# Fitting a nanobody to an M48 metallopeptidase

The site posed a mixed chemical problem: short stretches of helix lay beside proline-rich loops, with greasy side chains scattered among charged ones. A binder had to cover nonpolar surface without stranding charges or backbone groups away from water. The target was an M48 family metallopeptidase from Caldilineaceae, possibly a single domain of it, and the binder was a 119-residue nanobody.

Target sequence: MTSSIHTLHFGDTAIEYTLIYAARKTLAIHVHPDRSVTVKAPAGSDFAALPPRQPPRRYVSGESFWYLGRHYRLKVSEGEREWVKLTRGYLEVTTPNKANTAYVQAQVEAWLRRQAQRHFHERVAALLPRFKPLALPEPELAVRAMKSRWGSCTGKGKITLNLHLMRAPKPCVDYVVVHELCHLVELNHGKGFYALMDRVMPDWRKRREELKQVEITQTTKYVIVNRQKIGKTMDELTTLWNENHPLDPIS

Starting nanobody: QVQLQESGGGLVQAGGSLRLSCAASGTDFSSGVFGWYRQAPGKQREWVAGIWPGGGTKYADFVKGRFTISRDNAKNTVFLQMNSLKPEDTAVYYCNRVSASLFFDGNPWGKGTQVTVSS

Structure prediction before any mutation:
């Protein structure tokens, strides 16, 4: 077993730690009495230092919001009427108490889900005619928040699209839709699948590459940060790492 | 190359029933998506019903409730049970595997089976 010394950065805080890869399923973090830090990570994991992560969204005015590849800023106002609407440059939210950011988050997420249901249904209907020689029926469509993929298709003629695809430019949304429609006919990524993709959407490789850039630029990468305050239990740190949740600063 | 043979057609009075069969050979049947199609004289071929490998089915609006598509993977056969037949169901019925090859093959259709519904 080899060990190595690494540095994590969280804002202006730098934490040195000893990294050991071992045969294990979970992460273990130990803060020793002399304040040194040891991290034991599963072999094959990519735990090594990553770019500093962005903090979780707070749902307050001025924060960035990406919608169909365009940049907006949240604009939260207090009022008794509750509504969410997209205007030039802003996602406007009217809420009873803007300090209740969990409620603002729920309003925004409900709005986004309604937009996704409408937009994805419209795009499936608009793109399905490209498959006309196959006479495909309109598939059943579901929308779900997914952690590891943009979409899926079952052998029962059902397509599921990721809610978070609503952040990507329209051409990227269409690429994922066509990709899943091809799976109604070609379940595997074989020659038939790629021949169909080439026929239906000749520039699909360009769109796939653009979608990868959306993932890099809009998705927060996790950086493991040891707590600024010694005493956070190993169980808490291990649970947060395994669940891929941000580590809270110790107050 | 898929070879498809439709059978089970015939003459029937309105309100009657027929069961169409489609035997497929030379293909990986169990992974295939299959469809029934029909073509009346002077009209374009239209989709009637489809069945996925996992058992999902879909029907055109004009036939929902009257027809049932099914498959027997052991016999490499797709069926269309047609009940409550109407004169407007009169057509040649075709089955086909739904695949990318439909874009590239010039004429992948079999001879079909004639269904005639008298009033």
């Amino acid at each position: 077993m080899t060990s190595s010394i690494h540095t994590l950065h969280f804002g202006d805080t730098a934490i040195e730690y000893t990294l050991i890869y071992a045969a294990r399923k979970t992460l273990a973090i130990h803060v020793h009495p002399d304040r040194s830090v040891t991290v034991k990570a599963p072999a094959g994991s990519d735990f090594a230092a990553l770019p500093p992560r962005q903090p979780p969204r707070r749902y307050v005015s001025g924060e960035s919001f990406w919608y169909l590849g365009r940049h907006y800023r949240l604009k939260v106002s207090e009022g008794e009427r509750e509504w969410v609407k997209l205007t030039r440059g802003y996602l406007e939210v009217t809420t009873p108490n803007k300090a209740n950011t969990a409620y603002v988050q729920a309003q925004v997420e409900a709005w986004l889900r309604r937009q996704a249901q409408r937009h994805f249904h419209e795009r499936v209907a608009a793109l399905l005619p490209r498959f006309k020689p196959l006479a495909l029926p309109e598939p059943e469509l579901a929308v779900r928040a997914m952690k590891s993929r943009w979409g899926s298709c079952t052998g029962k003629g059902k397509i599921t699209l990721n809610l978070h695809l609503m952040r990507a430019p329209k051409p990227c949304v269409d690429y994922v839709v066509v990709h899943e429609l091809c799976h109604l006919v070609e379940l595997n990524h074989g020659k038939g699948f790629y021949a169909l993709m080439d026929r239906v959407m000749p520039d699909w490789r360009k769109r796939r590459e653009e979608l990868k850039q959306v993932e890099i630029t809009q998705t927060t990468k996790y950086v493991i940060v040891n707590r600024q305050k010694i005493g956070k239990t190993m169980d808490e740190l291990t649970t947060l790492w395994n669940e891929n949740h941000p580590l809270d600063p110790i107050s | 190359q898929v070879q498809l043979q439709e059978s089970g057609g015939g003459l029937v009075q309105a309100g009657g029933s027929l069961r169409l069969s489609c035997a497929a050979s030379g293909t990986d049947f169990s992974s295939g998506v299959f469809g029934w199609y029909r073509q009346a004289p002077g009209k374009q071929r239209e989709w009637v019903a489809g069945i996925w490998p996992g058992g999902g089915t879909k029907y055109a609006d004009f036939v929902k409730g009257r027809f049932t598509i099914s498959r027997d993977n052991a016999k490499n056969t797709v069926f269309l049970q047609m009940n409550s037949l109407k004169p407007e169901d009169t057509a040649v019925y075709y089955c086909n595997r739904v695949s990318a090859s439909l874009f590239f093959d010039g004429n992948p259709w079999g001879k079909g089976t004639q269904v005639t519904v008298s009033s």

All structures and binding outcomes here came from computation, not measurement. Residues are numbered sequentially along each chain, not by an antibody scheme. Each round mutated the best design so far, called the incumbent. Mutations always refer to the binder, whose variable loops are CDR1, CDR2 and CDR3.

## Round 1: S99K+F103H

Both positions lay in CDR3. The starting design could not be placed reliably on the target, so neither had known partners. As a result of S99K+F103H, predicted affinity was lost. The variant's placement was also uncertain, leaving no way to separate the added charge from the more polar ring.

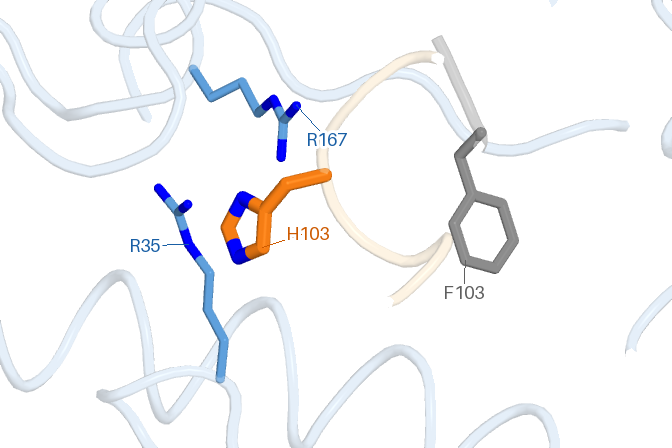
F103H near target R35 and R167, with the old binder laid onto the new pose; close-ups show old side chains in gray, new ones in orange and target residues in blue. Dashes in these pictures mark polar contacts in a single prediction; some don't hold up in repeat predictions, and the text doesn't count them.

## Round 2: S99G

This mutation removed the side chain of S99, whose partners were still unknown. When binding was assessed, the variant was predicted to bind less strongly than the incumbent. Glycine may have loosened CDR3, but there was no dependable pose to support that inference.

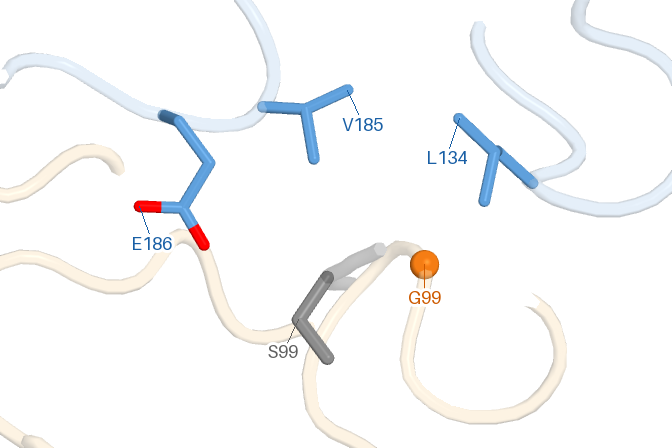
S99G with target L134, V185 and E186.

## Round 3: G54T+F104T

Threonine replaced G54 in CDR2 and F104 in CDR3, neither with established contacts. Set against the incumbent, the variant was indistinguishable in computed binding and was not kept. With neither design reliably docked, the tie said little about these positions.

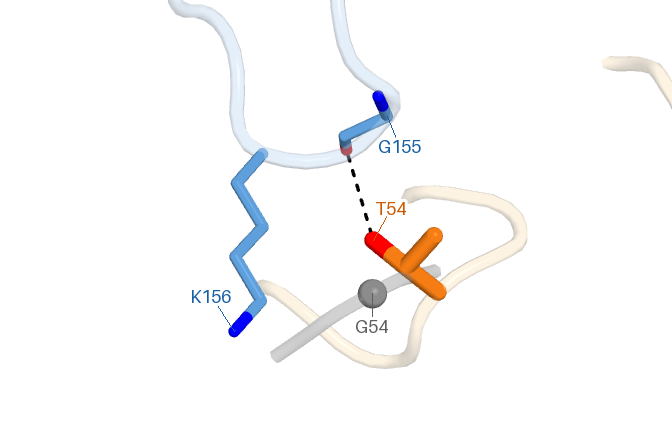
G54T with target G155 and K156.

## Round 4: G50Q+K58R

G50 and K58, both in CDR2, likewise had no known partners. The variant was a keeper, predicted to bind far better, and became the incumbent.

A credible pose now emerged. Binder R58 rested against target P137 and P139 and hydrogen-bonded to the E138 backbone, while binder Q50 grazed target L136, P137 and L184. Arginine's flat, hydrogen-donating tip plausibly suited a loop of proline rings and exposed carbonyls, although neither mutation was tested alone.

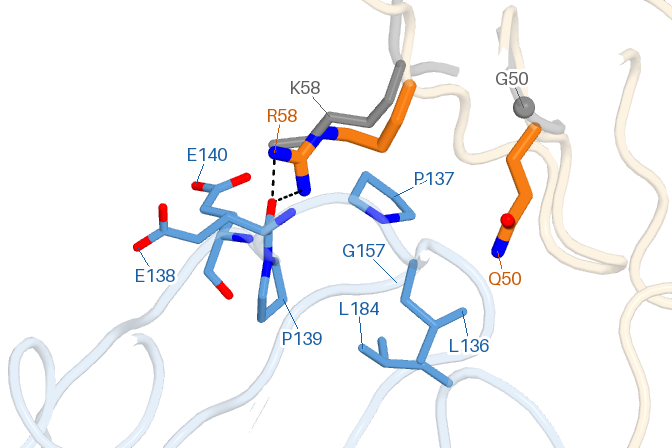
G50Q+K58R with target L136, P137, E138, P139 and L184.

## Round 5: G54N+G56D

In CDR2, G54 made a backbone-to-backbone hydrogen bond with target G155, and G56 brushed target G155 and K156. With G54N+G56D, the modelled complex seemed far more loosely bound, and its pose became unreliable. Such a close backbone approach may have left little room for these side chains, though either could have been responsible.

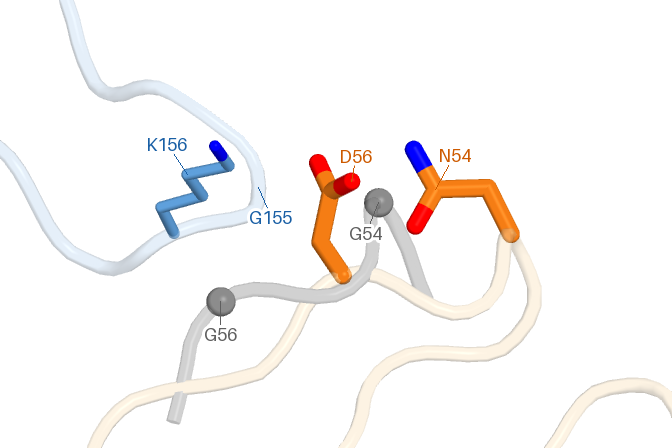
G54N+G56D with target G155 and K156.

## Round 6: F103G

F103 in CDR3 nestled among target F131, P133, L134, L196 and R199. As a result of F103G, much of the predicted affinity was lost, along with any trustworthy placement. The ring probably anchored the binder in this largely nonpolar patch, which glycine could not fill.

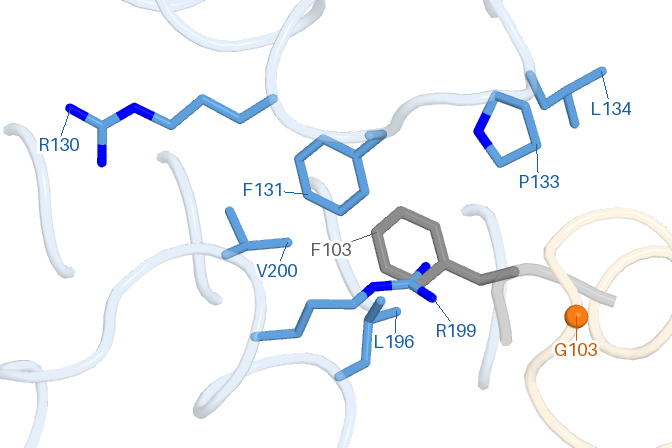
F103G with target F131, P133, L134, L196 and R199.

## Round 7: F104Y

The neighboring F104 lay against target A195 and R199. On assessment, the F104Y variant was expected to bind less strongly than the incumbent. Y104 only skimmed those residues, and binder A100 lost its packing against target E186 and G192. The added hydroxyl may have fitted poorly against the helix and shifted CDR3.

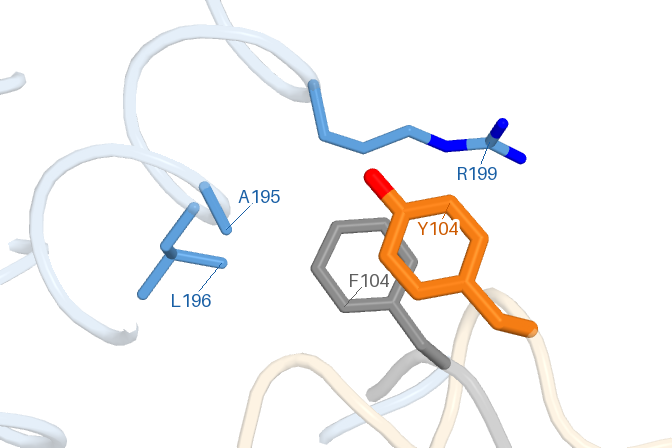
F104Y with target A195, L196 and R199.

## Round 8: V33L

V33 in CDR1 made glancing contact with target L184 and V185. Compared with the incumbent, V33L was inferior in predicted binding. Leucine reached the same residues just as lightly. Binder Q50 settled against target P137, while binder W52 lost a hydrogen bond to the target's L184 backbone. These small shifts did not clearly explain the decline.

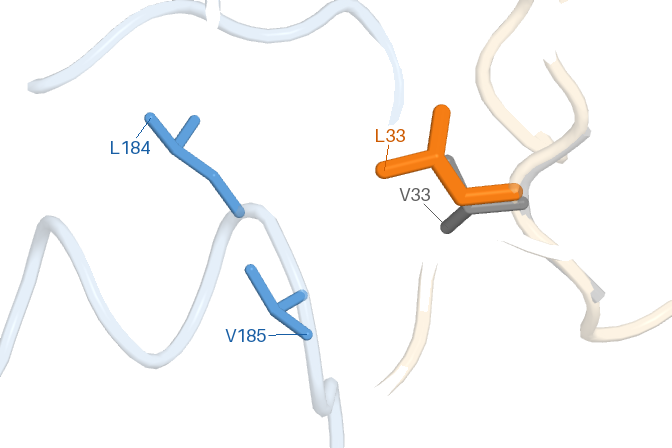
V33L with target L184 and V185.

## Round 9: L102R

L102 in CDR3 leaned on target L134. The L102R variant was computed to bind better and took over as incumbent. R102 kept that contact and added a hydrogen bond to the L134 backbone, while binder Q50 closed onto target P137. Arginine's aliphatic stem probably stood in for leucine while the residue gained a polar attachment.

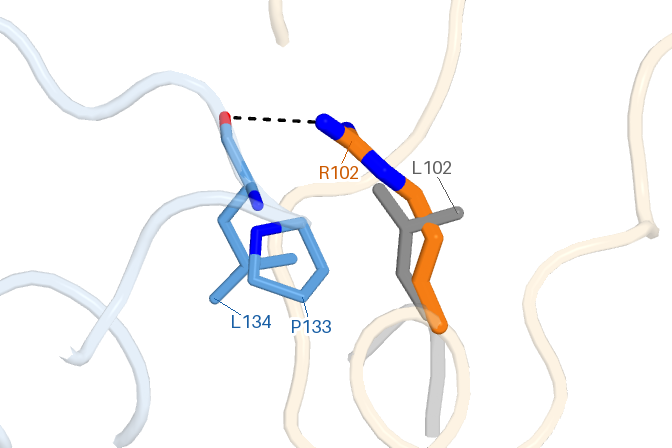
L102R with target P133 and L134.

## Round 10: V33F+Q50F

V33 grazed target L184 and V185, and Q50 rested on target P137. With V33F+Q50F, the modelled complex seemed about as tightly bound, so the incumbent stayed.

F33 sat firmly against target L184, V185 and L187, and F50 retained P137. Binder Y37 gained packing and a hydrogen bond at target A135, and binder V98 reached target L136. However, binder W52 and G54 lost their hydrogen bonds to the target backbone, and R58 slipped off P137. The gains apparently offset the losses.

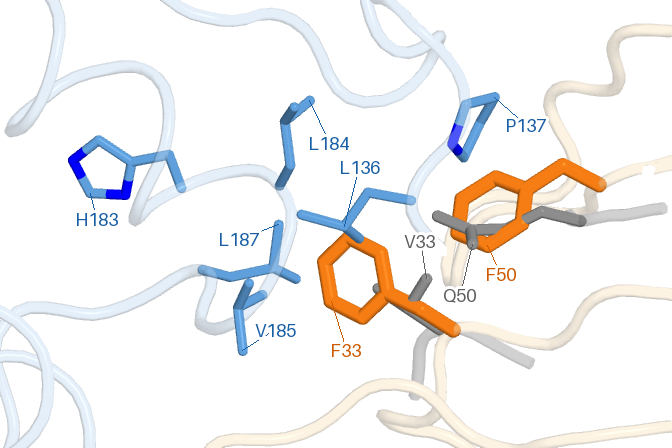
V33F+Q50F with target L136, P137, L184, V185 and L187.

## Round 11: G55Q+A100Q

G55 in CDR2 brushed target G155. A100 in CDR3 fitted against target E186 and G192, its backbone hydrogen-bonding to E186. As a result of G55Q+A100Q, predicted affinity fell sharply, and no dependable pose remained. Glutamine may have crowded the snug space around A100, but G55Q could also have disturbed CDR2.

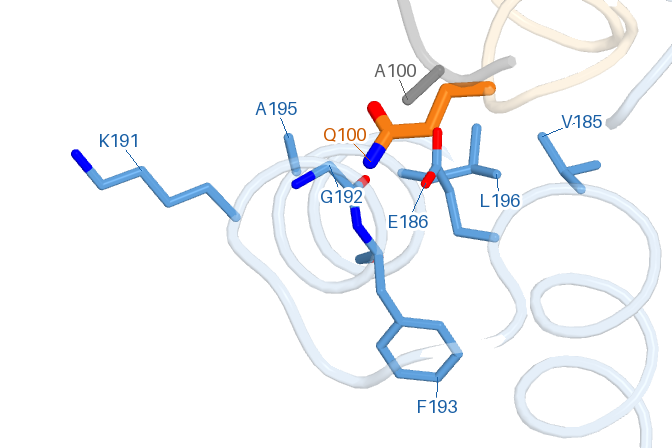
A100Q with target E186 and G192, the variant laid onto the earlier design's pose.

## Round 12: G56A

G56 lightly touched target G155 and K156. The G56A variant was assessed as likely to bind about as strongly as the incumbent and was not adopted. The new methyl met target K156, and binder Y37 met A135, but binder Q50 left P137 and W52 left L184. A small side chain thus seemed tolerable here, without net benefit.

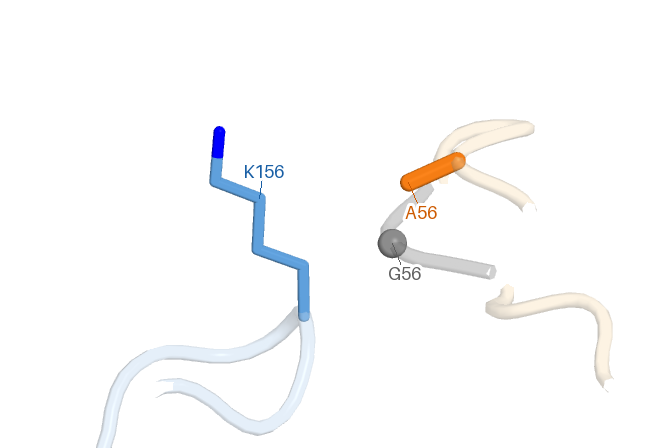
G56A with target K156.

## Round 13: R58H+S99T

R58 lay on target P137 and hydrogen-bonded to the E138 backbone, while S99 skimmed target L134, V185 and E186. Set against the incumbent, R58H+S99T was far inferior in computed binding and could not be docked reliably. Histidine may have been too short to replace arginine, though threonine's extra branch could also have contributed.

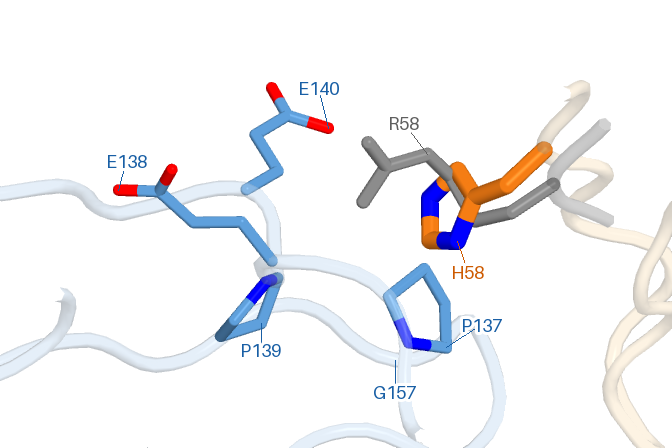
R58H with target P137, E138 and P139.

## Round 14: R58Y

This time R58, the partner of target P137 and E138, changed alone. The variant was dropped, being predicted to bind worse. Y58 hydrogen-bonded to the backbone of target K156 instead. Binder W52 gained packing on target C153 and L187 but lost its L184 hydrogen bond, while binder P53 left L187 and V98 left L134. The new bond apparently could not replace arginine's hold on the proline-rich loop.

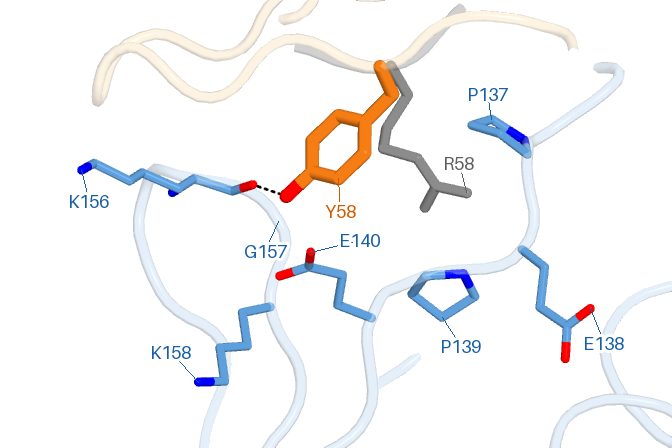
R58Y with target P137, E138 and K156.

## Round 15: V98I

V98 in CDR3 contacted target L134 and V185. With V98I, the modelled complex seemed more tightly bound, and the variant became the incumbent.

I98 spanned target L136 and V185. Binder Y37 gained packing and a hydrogen bond at target A135, and F103 reached target K132, although binder Q50 left P137 and W52 left L184. The extra carbon probably filled the nonpolar gap better while preserving valine's branched shape.

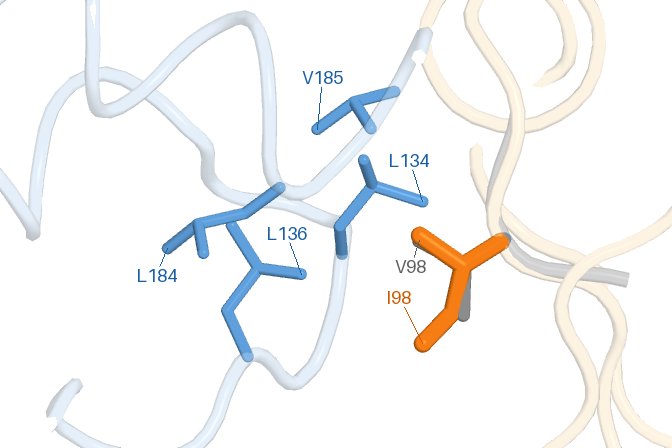
V98I with target L134, L136 and V185.

## Round 16: T57A

T57 in CDR2 only grazed target K156. As a result of T57A, predicted affinity was lost, and the incumbent stood. A57 had no stable partner. Binder Y37 switched its hydrogen bond from target A135 to L134, W52 gained one to G155, and P108 met P133. Meanwhile, binder P53 left target L187 and F103 left K132. Threonine may have helped shape CDR2 more than it gripped the target.

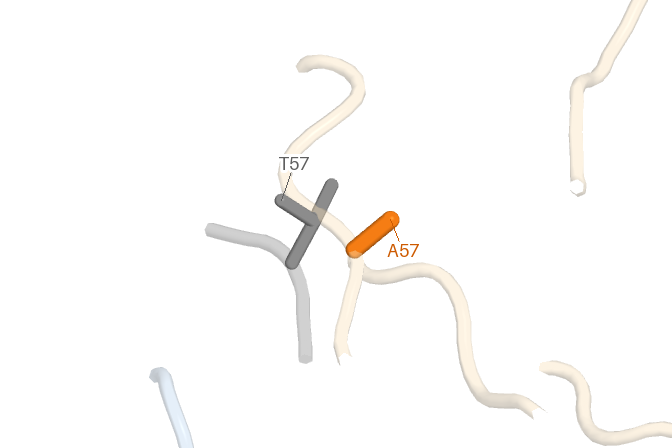
T57A, with no target residue close enough to be drawn.

## What this target wants

The best design carried G50Q+K58R+V98I+L102R. It had a confidently modelled interface and was predicted to bind far better than the start.

Final nanobody: QVQLQESGGGLVQAGGSLRLSCAASGTDFSSGVFGWYRQAPGKQREWVAQIWPGGGTRYADFVKGRFTISRDNAKNTVFLQMNSLKPEDTAVYYCNRISASRFFDGNPWGKGTQVTVSS

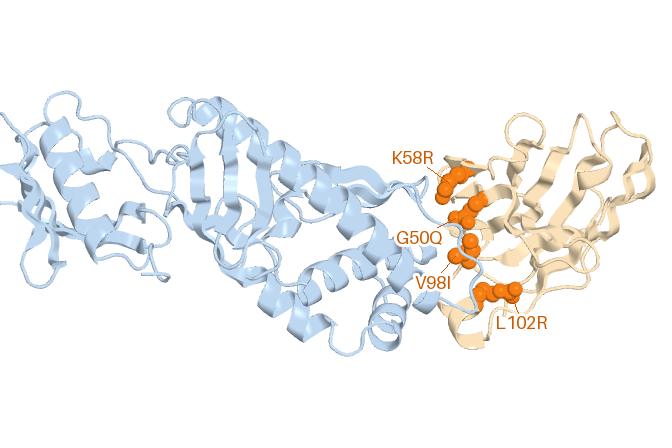
The final complex, with the target pale blue, the binder pale orange and side chains that differ from the start as orange spheres.

The predictions favored a nonpolar core in CDR3: phenylalanine at binder position 103 against target F131, P133, L134 and L196, another at 104 against A195, L196 and R199, and isoleucine at 98 between L136 and V185. Small A100 sat against target E186 and G192, while binder W52 and P53 covered target L187.

Around that core, they favored side chains that hydrogen-bond to exposed target backbone: binder R58 to E138, Y37 to A135 and N107 to P133. Framework W47 and W109 covered target P137 and A135. Arginine was also preferred to leucine at 102, although neither it nor Q50 was among the final model's main contacts.

The predictions argued against removing the ring at 103, adding a hydroxyl to the ring at 104, replacing R58, trimming T57 or S99, or putting leucine at 33. Larger polar residues at 54–56 and 100 were suspect too, but were tested only in pairs. Extra contacts alone were not enough, since several variants gained them in one place only to lose them in another.